Q: The target is the E3 ubiquitin-protein ligase RKP from Arabidopsis thaliana.

Target sequence: KLHGDLDVSVSQREGISVVHHGVGPPIVGLEEFSICGDIRIVKPPLVLESLALFSSARANACIWKGKWMYEVALETSGIQQLGWATLACPFTDQKGVGDADDSYAFDGRRVSKWNKEAEPYGQSWVAGDVIGCCIDLNCDEIYFYRNGVSLGAAFTGIRKLGPGFGYYPAISLSQGERCELNFGAYPF

Starting nanobody, numbered sequentially along the chain: QVQLQESGGGLVQAGGSLRLSCTTSGFDFKHYAMSWFRQAPGEEREFVGAISWSGGETYYADSVKGRFTISRDNAKNTFYLQMNSLKTEDTAVYYCAADRGLEYTSPSEYRYWGQGTQVTVSS

A model of the two together, with the target as the first chain:
């Protein structure tokens, strides 16, 4: 079978962070080869800084069912687009997570959710905030959390994927934006 | 390739009106804050006004408030400056500028710039 089981243990935080069935390595990290733009990466922990005007990256794992969560600890508070994208979602120097219809993002600087177009959503963020990015493929919904508090469902009825496809954690960063990613390597 | 092109400049008598347009290509316009700046000979580039990425907020320099109006049309990728009650001190080259997501009063914050259009206000 082309999609192997991804069995990743996740934090016991209030039942939100459950990682089930996906495709990827046992320890999820960043897919560095496919980065769009220019991102400086520091490990450990996994800290990203955009050196280009606009940069985008995906994790090296995706899911096609179940409920997943990852966290983004904001080191800066400018424009970032945090969320989920398919492998085929085009990232360019002008388009990132949430700009195409097969990607979904929250941006707490502009207090908006993005799926092709923007709509008001969530709360403004500040440096030091931890943003939870959750996908629930049992209910076809995407949710975000700020410092453990739900911002409500951002997207419902999210695009159904065909066999062999999944959603990847994905982020886009404006120039100079910095964040730390936690794909489940430590408690949420 | 990113391009910003101003048009609509020219010679006008004091008290008159002009409308400048900034047409854009090569970037996803709806994400960008847009701003007008102007520069008179021998002077530094001066902030005129800005509009947010969504169009929901506009900002103006004190010297133009009440006389100038900024707007944008995301369907046409175009950004406008309506100038009314023009004064001779409004004479300058007017530039449009763009930055992804935020509006600023400092020229150094803007990534993309047009080539400028001359506005001359005669007494």
């Amino acid at each position: 079978k082309l999609h192997g089981d991804l069995d990743v243990s996740v934090s016991q935080r209030e039942g939100i962070s459950v990682v089930h069935h996906g495709v990827g390595p046992p320890i999820v990290g960043l897919e560095e080869f496919s980065i769009c733009g220019d991102i400086r990466i520091v490990k450990p922990p996994l800290v990203l800084e955009s050196l280009a005007l606009f940069s985008s990256a995906r994790a090296n794992a995706c899911i096609w069912k179940g409920k997943w969560m990852y966290e983004v600890a904001l080191e800066t508070s400018g424009i970032q687009q945090l969320g989920w994208a398919t492998l085929a979602c085009p990232f360019t120097d002008q388009k990132g997570v949430g700009d195409a219809d097969d990607s979904y993002a929250f941006d707490g600087r502009r207090v908006s959710k993005w799926n092709k177009e923007a709509e008001p959503y969530g709360q403004s963020w500040v440096a030091g905030d931890v943003i939870g990015c959750c996908i629930d493929l049992n209910c076809d919904e995407i949710y975000f959390y700020r410092n453990g508090v739900s911002l409500g469902a951002a997207f419902t009825g999210i695009r159904k994927l065909g066999p062999g496809f999944g959603y990847y954690p994905a982020i886009s960063l404006s120039q100079g934006e910095r964040c730390e990613l936690n794909f489940g390597a430590y408690p949420f | 390739q990113v391009q910003l092109q101003e048009s609509g400049g020219g010679l006008v008598q004091a008290g008159g009106s002009l409308r400048l347009s900034c047409t854009t290509s090569g970037f996803d316009f709806k994400h960008y804050a847009m701003s007008w700046f102007r520069q008179a000979p021998g002077e530094e580039r001066e902030f005129v006004g800005a509009i947010s990425w969504s169009g929901g907020e506009t900002y103006y320099a004190d010297s133009v408030k009440g006389r100038f109006t900024i707007s944008r049309d995301n369907a046409k990728n175009t950004f406008y400056l309506q100038m009314n009650s023009l004064k001779t001190e409004d004479t300058a080259v007017y530039y449009c500028a763009a930055d992804r997501g935020l509006e600023y009063t400092s020229p150094s914050e803007y990534r993309y710039w047009g080539q400028g259009t001359q506005v001359t206000v005669s007494s």

A: All structures and outcomes here are computed rather than measured, with each effect judged by comparing the scores of predicted interfaces.

Q: What do L102->W and R111->D, both in the binder's CDR3, do?

A: The pair is predicted to be neutral, so the starting design remains the template. Binder L102 rests against target I79 and R109, whereas the bulkier tryptophan keeps only the R109 contact. Binder position 111 lies against target L53 as either arginine or aspartate, despite the reversed charge.

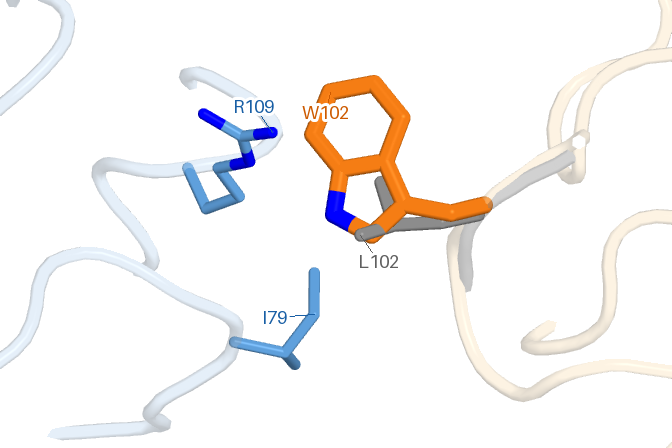
L102->W beside target I79 and R109, with the old side chain in gray, the new one in orange and target residues in blue. These views use one predicted model apiece and draw its polar contacts as dashes; the text goes by what most predictions agree on, which may be fewer bonds.

Q: What about R111->D with A33->V in CDR1 and S54->R in CDR2?

A: This variant is far inferior by the score and is dropped. Binder A33 and S54 have no stable contact with the target, and the mutated nanobody cannot be placed reliably, so there are no new contacts to read. Larger side chains may crowd the loops, or the new arginine may be repelled by nearby target R110, but neither idea is tested separately.

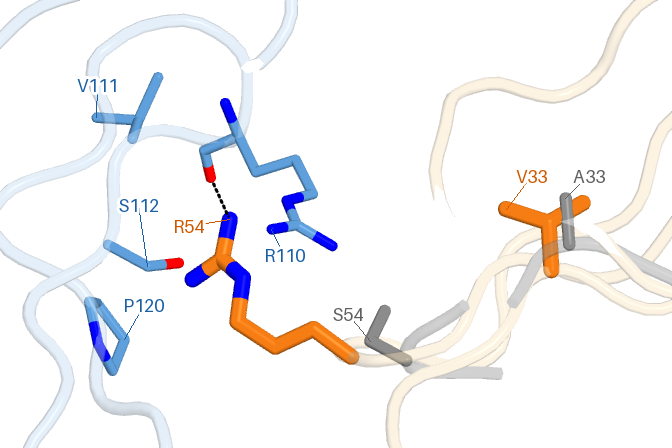
S54->R and A33->V, shown with target R110, V111, S112 and P120.

Q: And R111->D with M34->F in CDR1 and A98->T in CDR3?

A: That combination is predicted to bind more tightly and becomes the template. Binder positions 34 and 98 make no lasting contact before or after, and D111 only grazes target L53 and Q175, where the arginine leaned on L53. These contacts do not explain the gain, and no single mutation can take the credit.

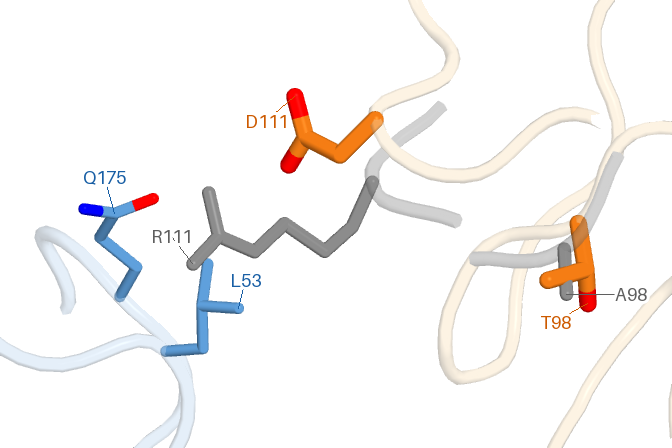
R111->D and A98->T, shown with target L53 and Q175.

Q: How does S108->D in CDR3 fare?

A: It is level with the template by the score and is not kept. Neither serine nor aspartate engages the target here, which probably explains why the added negative charge matters little.

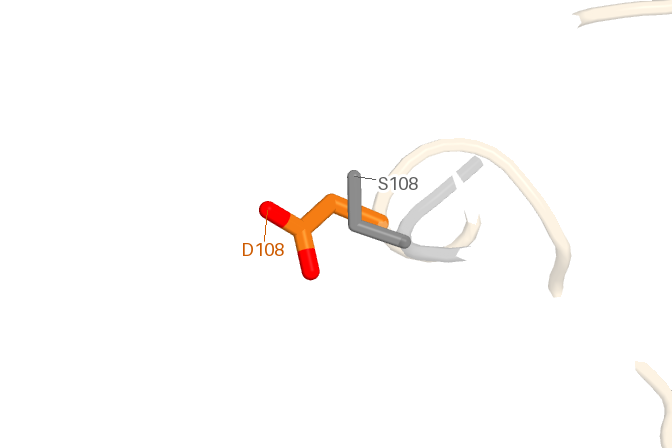
S108->D, with no target residue near enough to draw.

Q: Suppose CDR3 takes T98->A, L102->E and E103->Y together?

A: The variant is predicted to bind much more tightly, and all three mutations carry forward. Binder position 102 trades leucine's packing against target I79 and R109 for a salt bridge between glutamate and R109. Binder positions 98, now alanine again, and 103 have no steady partner in either form.

The contacts also shift elsewhere. Binder V2 and Y32 now press against target Q94 as binder F27 eases away from it, and binder D28 gains packing against target K95. The salt bridge may contribute, but so may this rearrangement or the removal of the charge at 103.

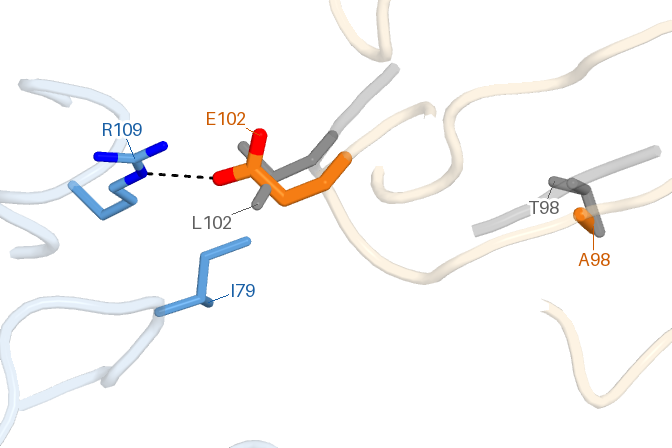
L102->E and T98->A, shown with target I79 and R109.

Q: What is the effect of Y104->W in CDR3?

A: It is predicted to be neutral, and the template stays. Neither aromatic ring holds a contact with the target, so the larger one appears to have nothing to add.

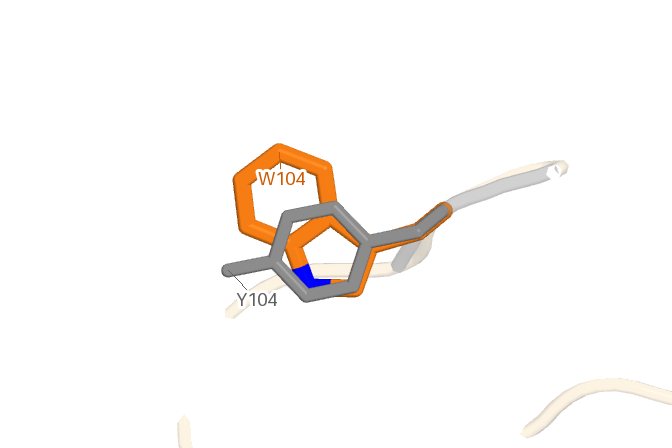
Y104->W, with no target residue within drawing range.

Q: And S35->T in CDR1?

A: The score is essentially unchanged, so serine stays. Neither residue settles against the target. Binder K30 loses its packing against target E117, which suggests that this contact alone is worth little.

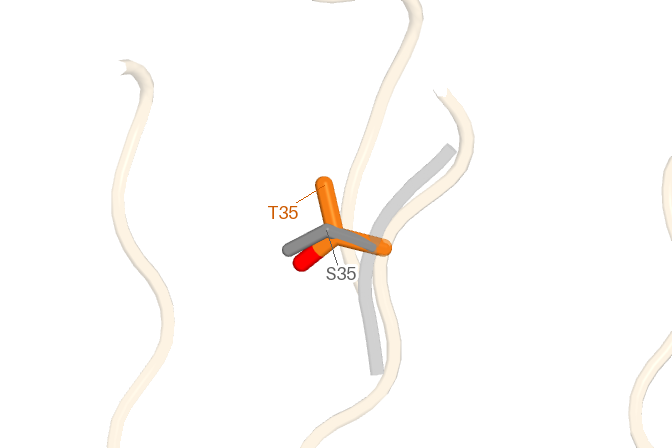
S35->T, with no target residue close enough to appear.

Q: What happens with H31->S in CDR1 and Y112->M in CDR3?

A: The pair is predicted to be strongly deleterious and is discarded. Binder H31 hydrogen-bonds to target D99 and R110 and fits against D99 and W114, a dual role that suits a flat, polar ring. The small serine retains only the backbone hydrogen bond to R110. Binder Y112 rests on target L53, and methionine gives that contact up.

Binder R100 also loses its hydrogen bond to target Q81, while binder V2 and K30 lose packing against target Q94 and E117, respectively. New contacts from binder W53 to target S112 and binder R100 to target I79 evidently do not compensate. Losing the histidine's network is a plausible main cause, though its share cannot be separated from the tyrosine's.

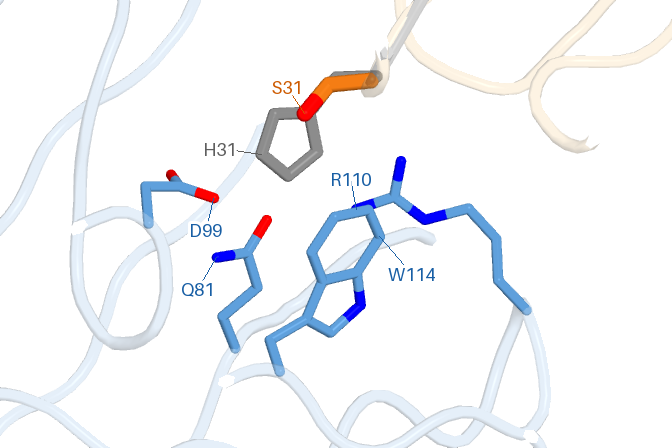
H31->S, shown with target Q81, D99, R110 and W114.

Q: What about one mutation per loop: F27->Y in CDR1, S54->T in CDR2 and Y104->E in CDR3?

A: This variant is predicted to bind more weakly, so the template holds. Binder residue 27 just brushes target Q94 with either ring, and positions 54 and 104 form no stable contacts before or after. The visible loss is at binder K30, which gives up a hydrogen bond to the backbone of target K116 and its packing against E117. That hints at an indirect shift in CDR1, without showing which mutation is responsible.

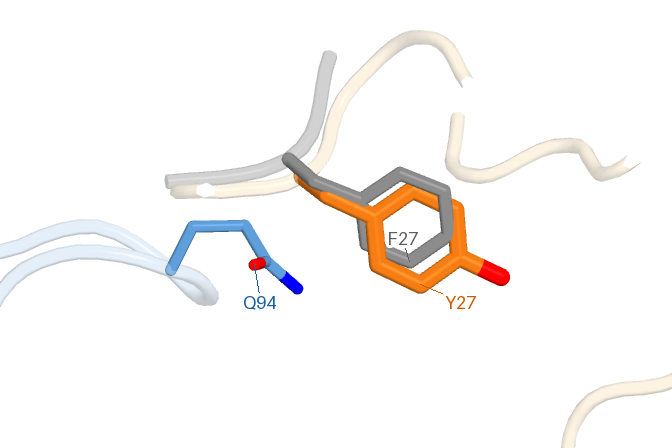
F27->Y, shown with target Q94.

Q: And F27->Y paired with R100->Y in CDR3?

A: By the score it is far inferior, and it is not adopted. In the template, binder R100 lies against target F54, hydrogen-bonds to Q81 and the backbone of Q94, and forms a salt bridge with D99, despite the positive target R110 nearby. The variant yields no trustworthy binding arrangement. Tyrosine lacks arginine's charge and multiple hydrogen-bond donors, making it the likelier cause, although F27->Y may contribute.

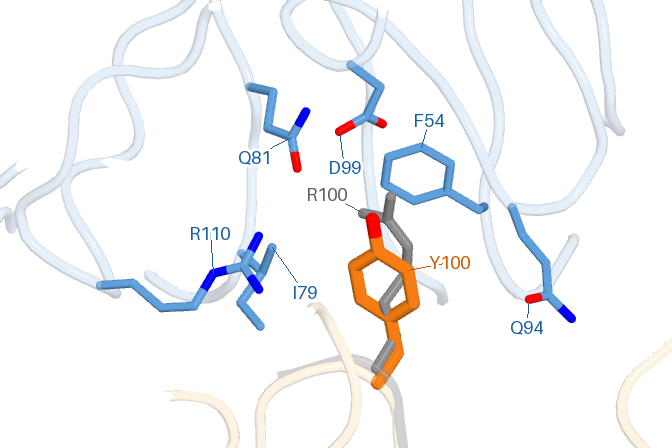
R100->Y, shown with target F54, I79, Q81, Q94, D99 and R110.

Q: How about Y59->D in CDR2 with E102->L and Y103->H in CDR3?

A: This set is slightly superior by the score and becomes the template. Binder position 102 gives up the salt bridge with target R109 and regains leucine's packing against I79 and R109. Binder positions 59 and 103 have no consistent contact either way. The salt bridge therefore seems dispensable, perhaps because an arginine offers a greasy stem as well as a charged tip. The small gain cannot be assigned to any one mutation.

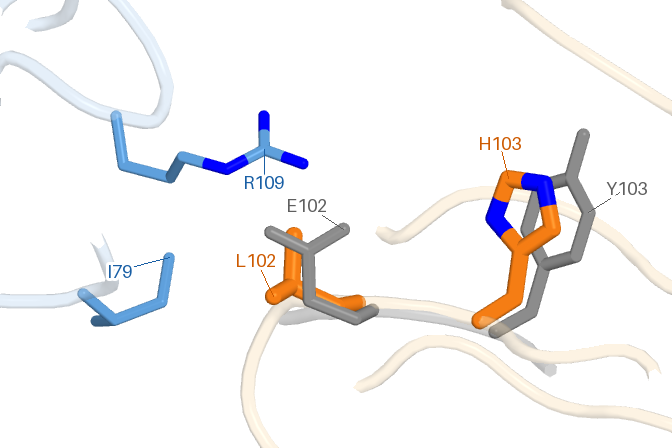
E102->L and Y103->H, shown with target I79 and R109.

Q: What do H103->Y, S108->D and E109->R do in CDR3?

A: Together they are predicted to be neutral, leaving the template as it is. None of these binder positions engages the target before or after. Binder D28 loses packing against target K95, and binder K30 loses its hydrogen bond to the backbone of target K116. Losing that bond is thus unlikely to explain the earlier decline by itself.

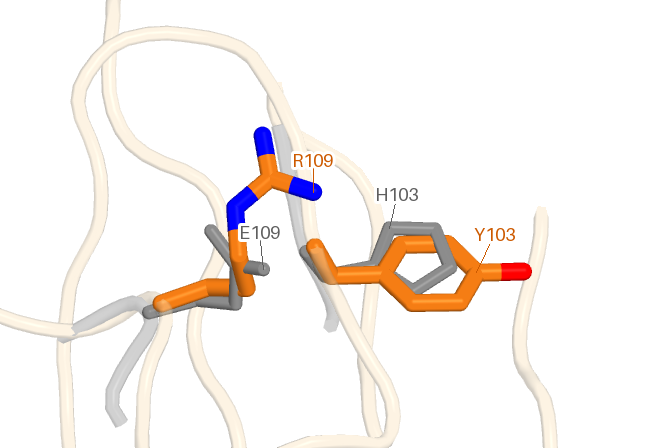
H103->Y and E109->R, with no target residue near enough to show.

Q: What about R100->Q alone?

A: It is predicted to bind far more weakly, and arginine stays. The nanobody can no longer be positioned with confidence. Glutamine can hydrogen-bond, but it is shorter and uncharged, so it cannot form the salt bridge with target D99 and probably cannot span F54, Q81 and Q94. This single mutation isolates the importance of binder R100.

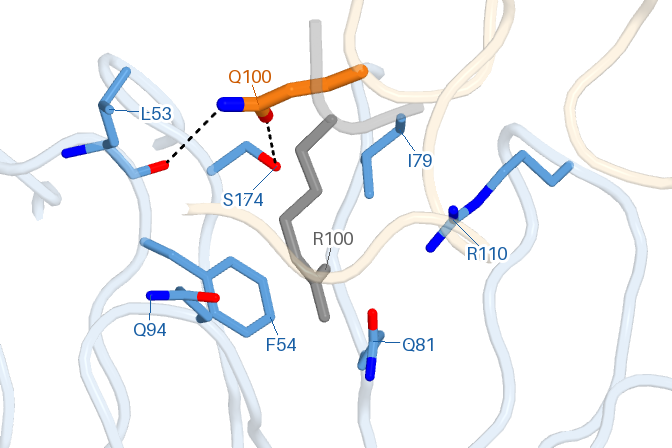
R100->Q, shown with target L53, F54, I79, Q81, Q94, R110 and S174.

Q: And L102->I with H103->Y in CDR3?

A: The pair is predicted to be deleterious and is set aside. Isoleucine keeps the contact with target R109 but loses I79, perhaps because it branches closer to the backbone. Binder residue 103 still has no steady partner. The lost packing may matter here, but tryptophan and glutamate at 102 also lack it in variants that suffer no decline, so the accompanying mutations or compensating chemistry probably count too.

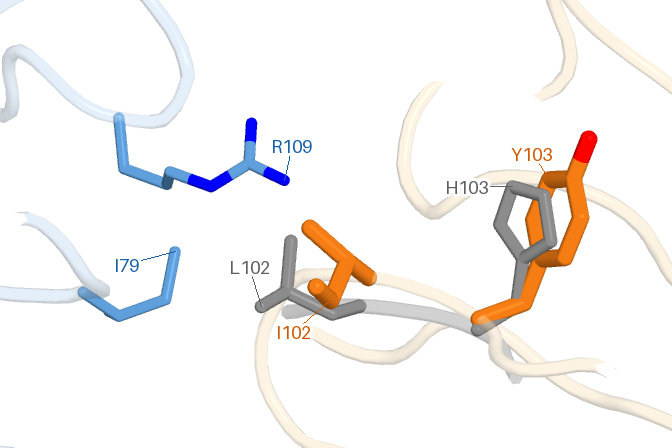
L102->I and H103->Y, shown with target I79 and R109.

Q: Which design comes out best overall?

A: It is the template formed by Y59->D, E102->L and Y103->H. Its net mutations from the start are M34->F, Y59->D, E103->H and R111->D. It is far superior to the start by the score, and its interface is predicted with confidence. Among the changed residues only D111 touches the target, at L53, so much of the gain may be indirect.

Final sequence: QVQLQESGGGLVQAGGSLRLSCTTSGFDFKHYAFSWFRQAPGEEREFVGAISWSGGETDYADSVKGRFTISRDNAKNTFYLQMNSLKTEDTAVYYCAADRGLHYTSPSEYDYWGQGTQVTVSS

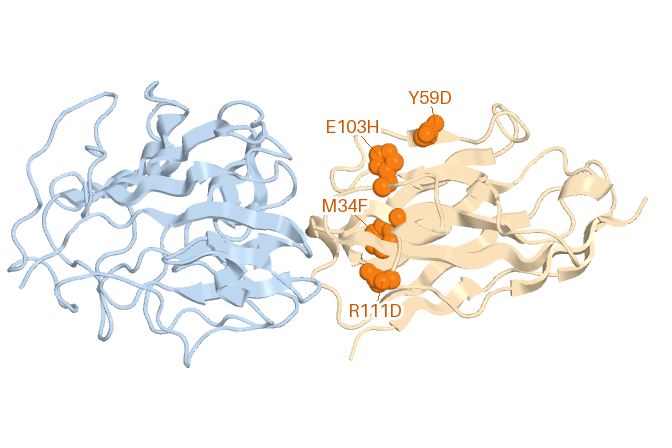
The whole final complex, with the target in pale blue, the binder in pale orange and side chains that differ from the start as orange spheres.

Q: What does this target want from a binder?

A: The predictions most clearly favor arginine at binder position 100, reaching target F54, Q81, Q94 and D99. They also favor keeping histidine at 31, against target D99, R110 and W114, and tyrosine at 112, against target L53, though these two are only changed together. At 102, the favored designs carry either leucine, covering target I79 and R109, or glutamate, pairing with R109.

Around that core, binder D28 pairs with target K95, binder Y32 hydrogen-bonds to target Q94, and binder K30 and W53 lie against target W114. None of these is mutated, so their support comes from modelled contacts alone.

The predictions tolerate S35->T, Y104->W and S108->D without rewarding them. They argue most strongly against replacing R100 or combining H31->S with Y112->M or A33->V with S54->R, and more moderately against the variants that bring L102->I with H103->Y, or F27->Y with S54->T and Y104->E.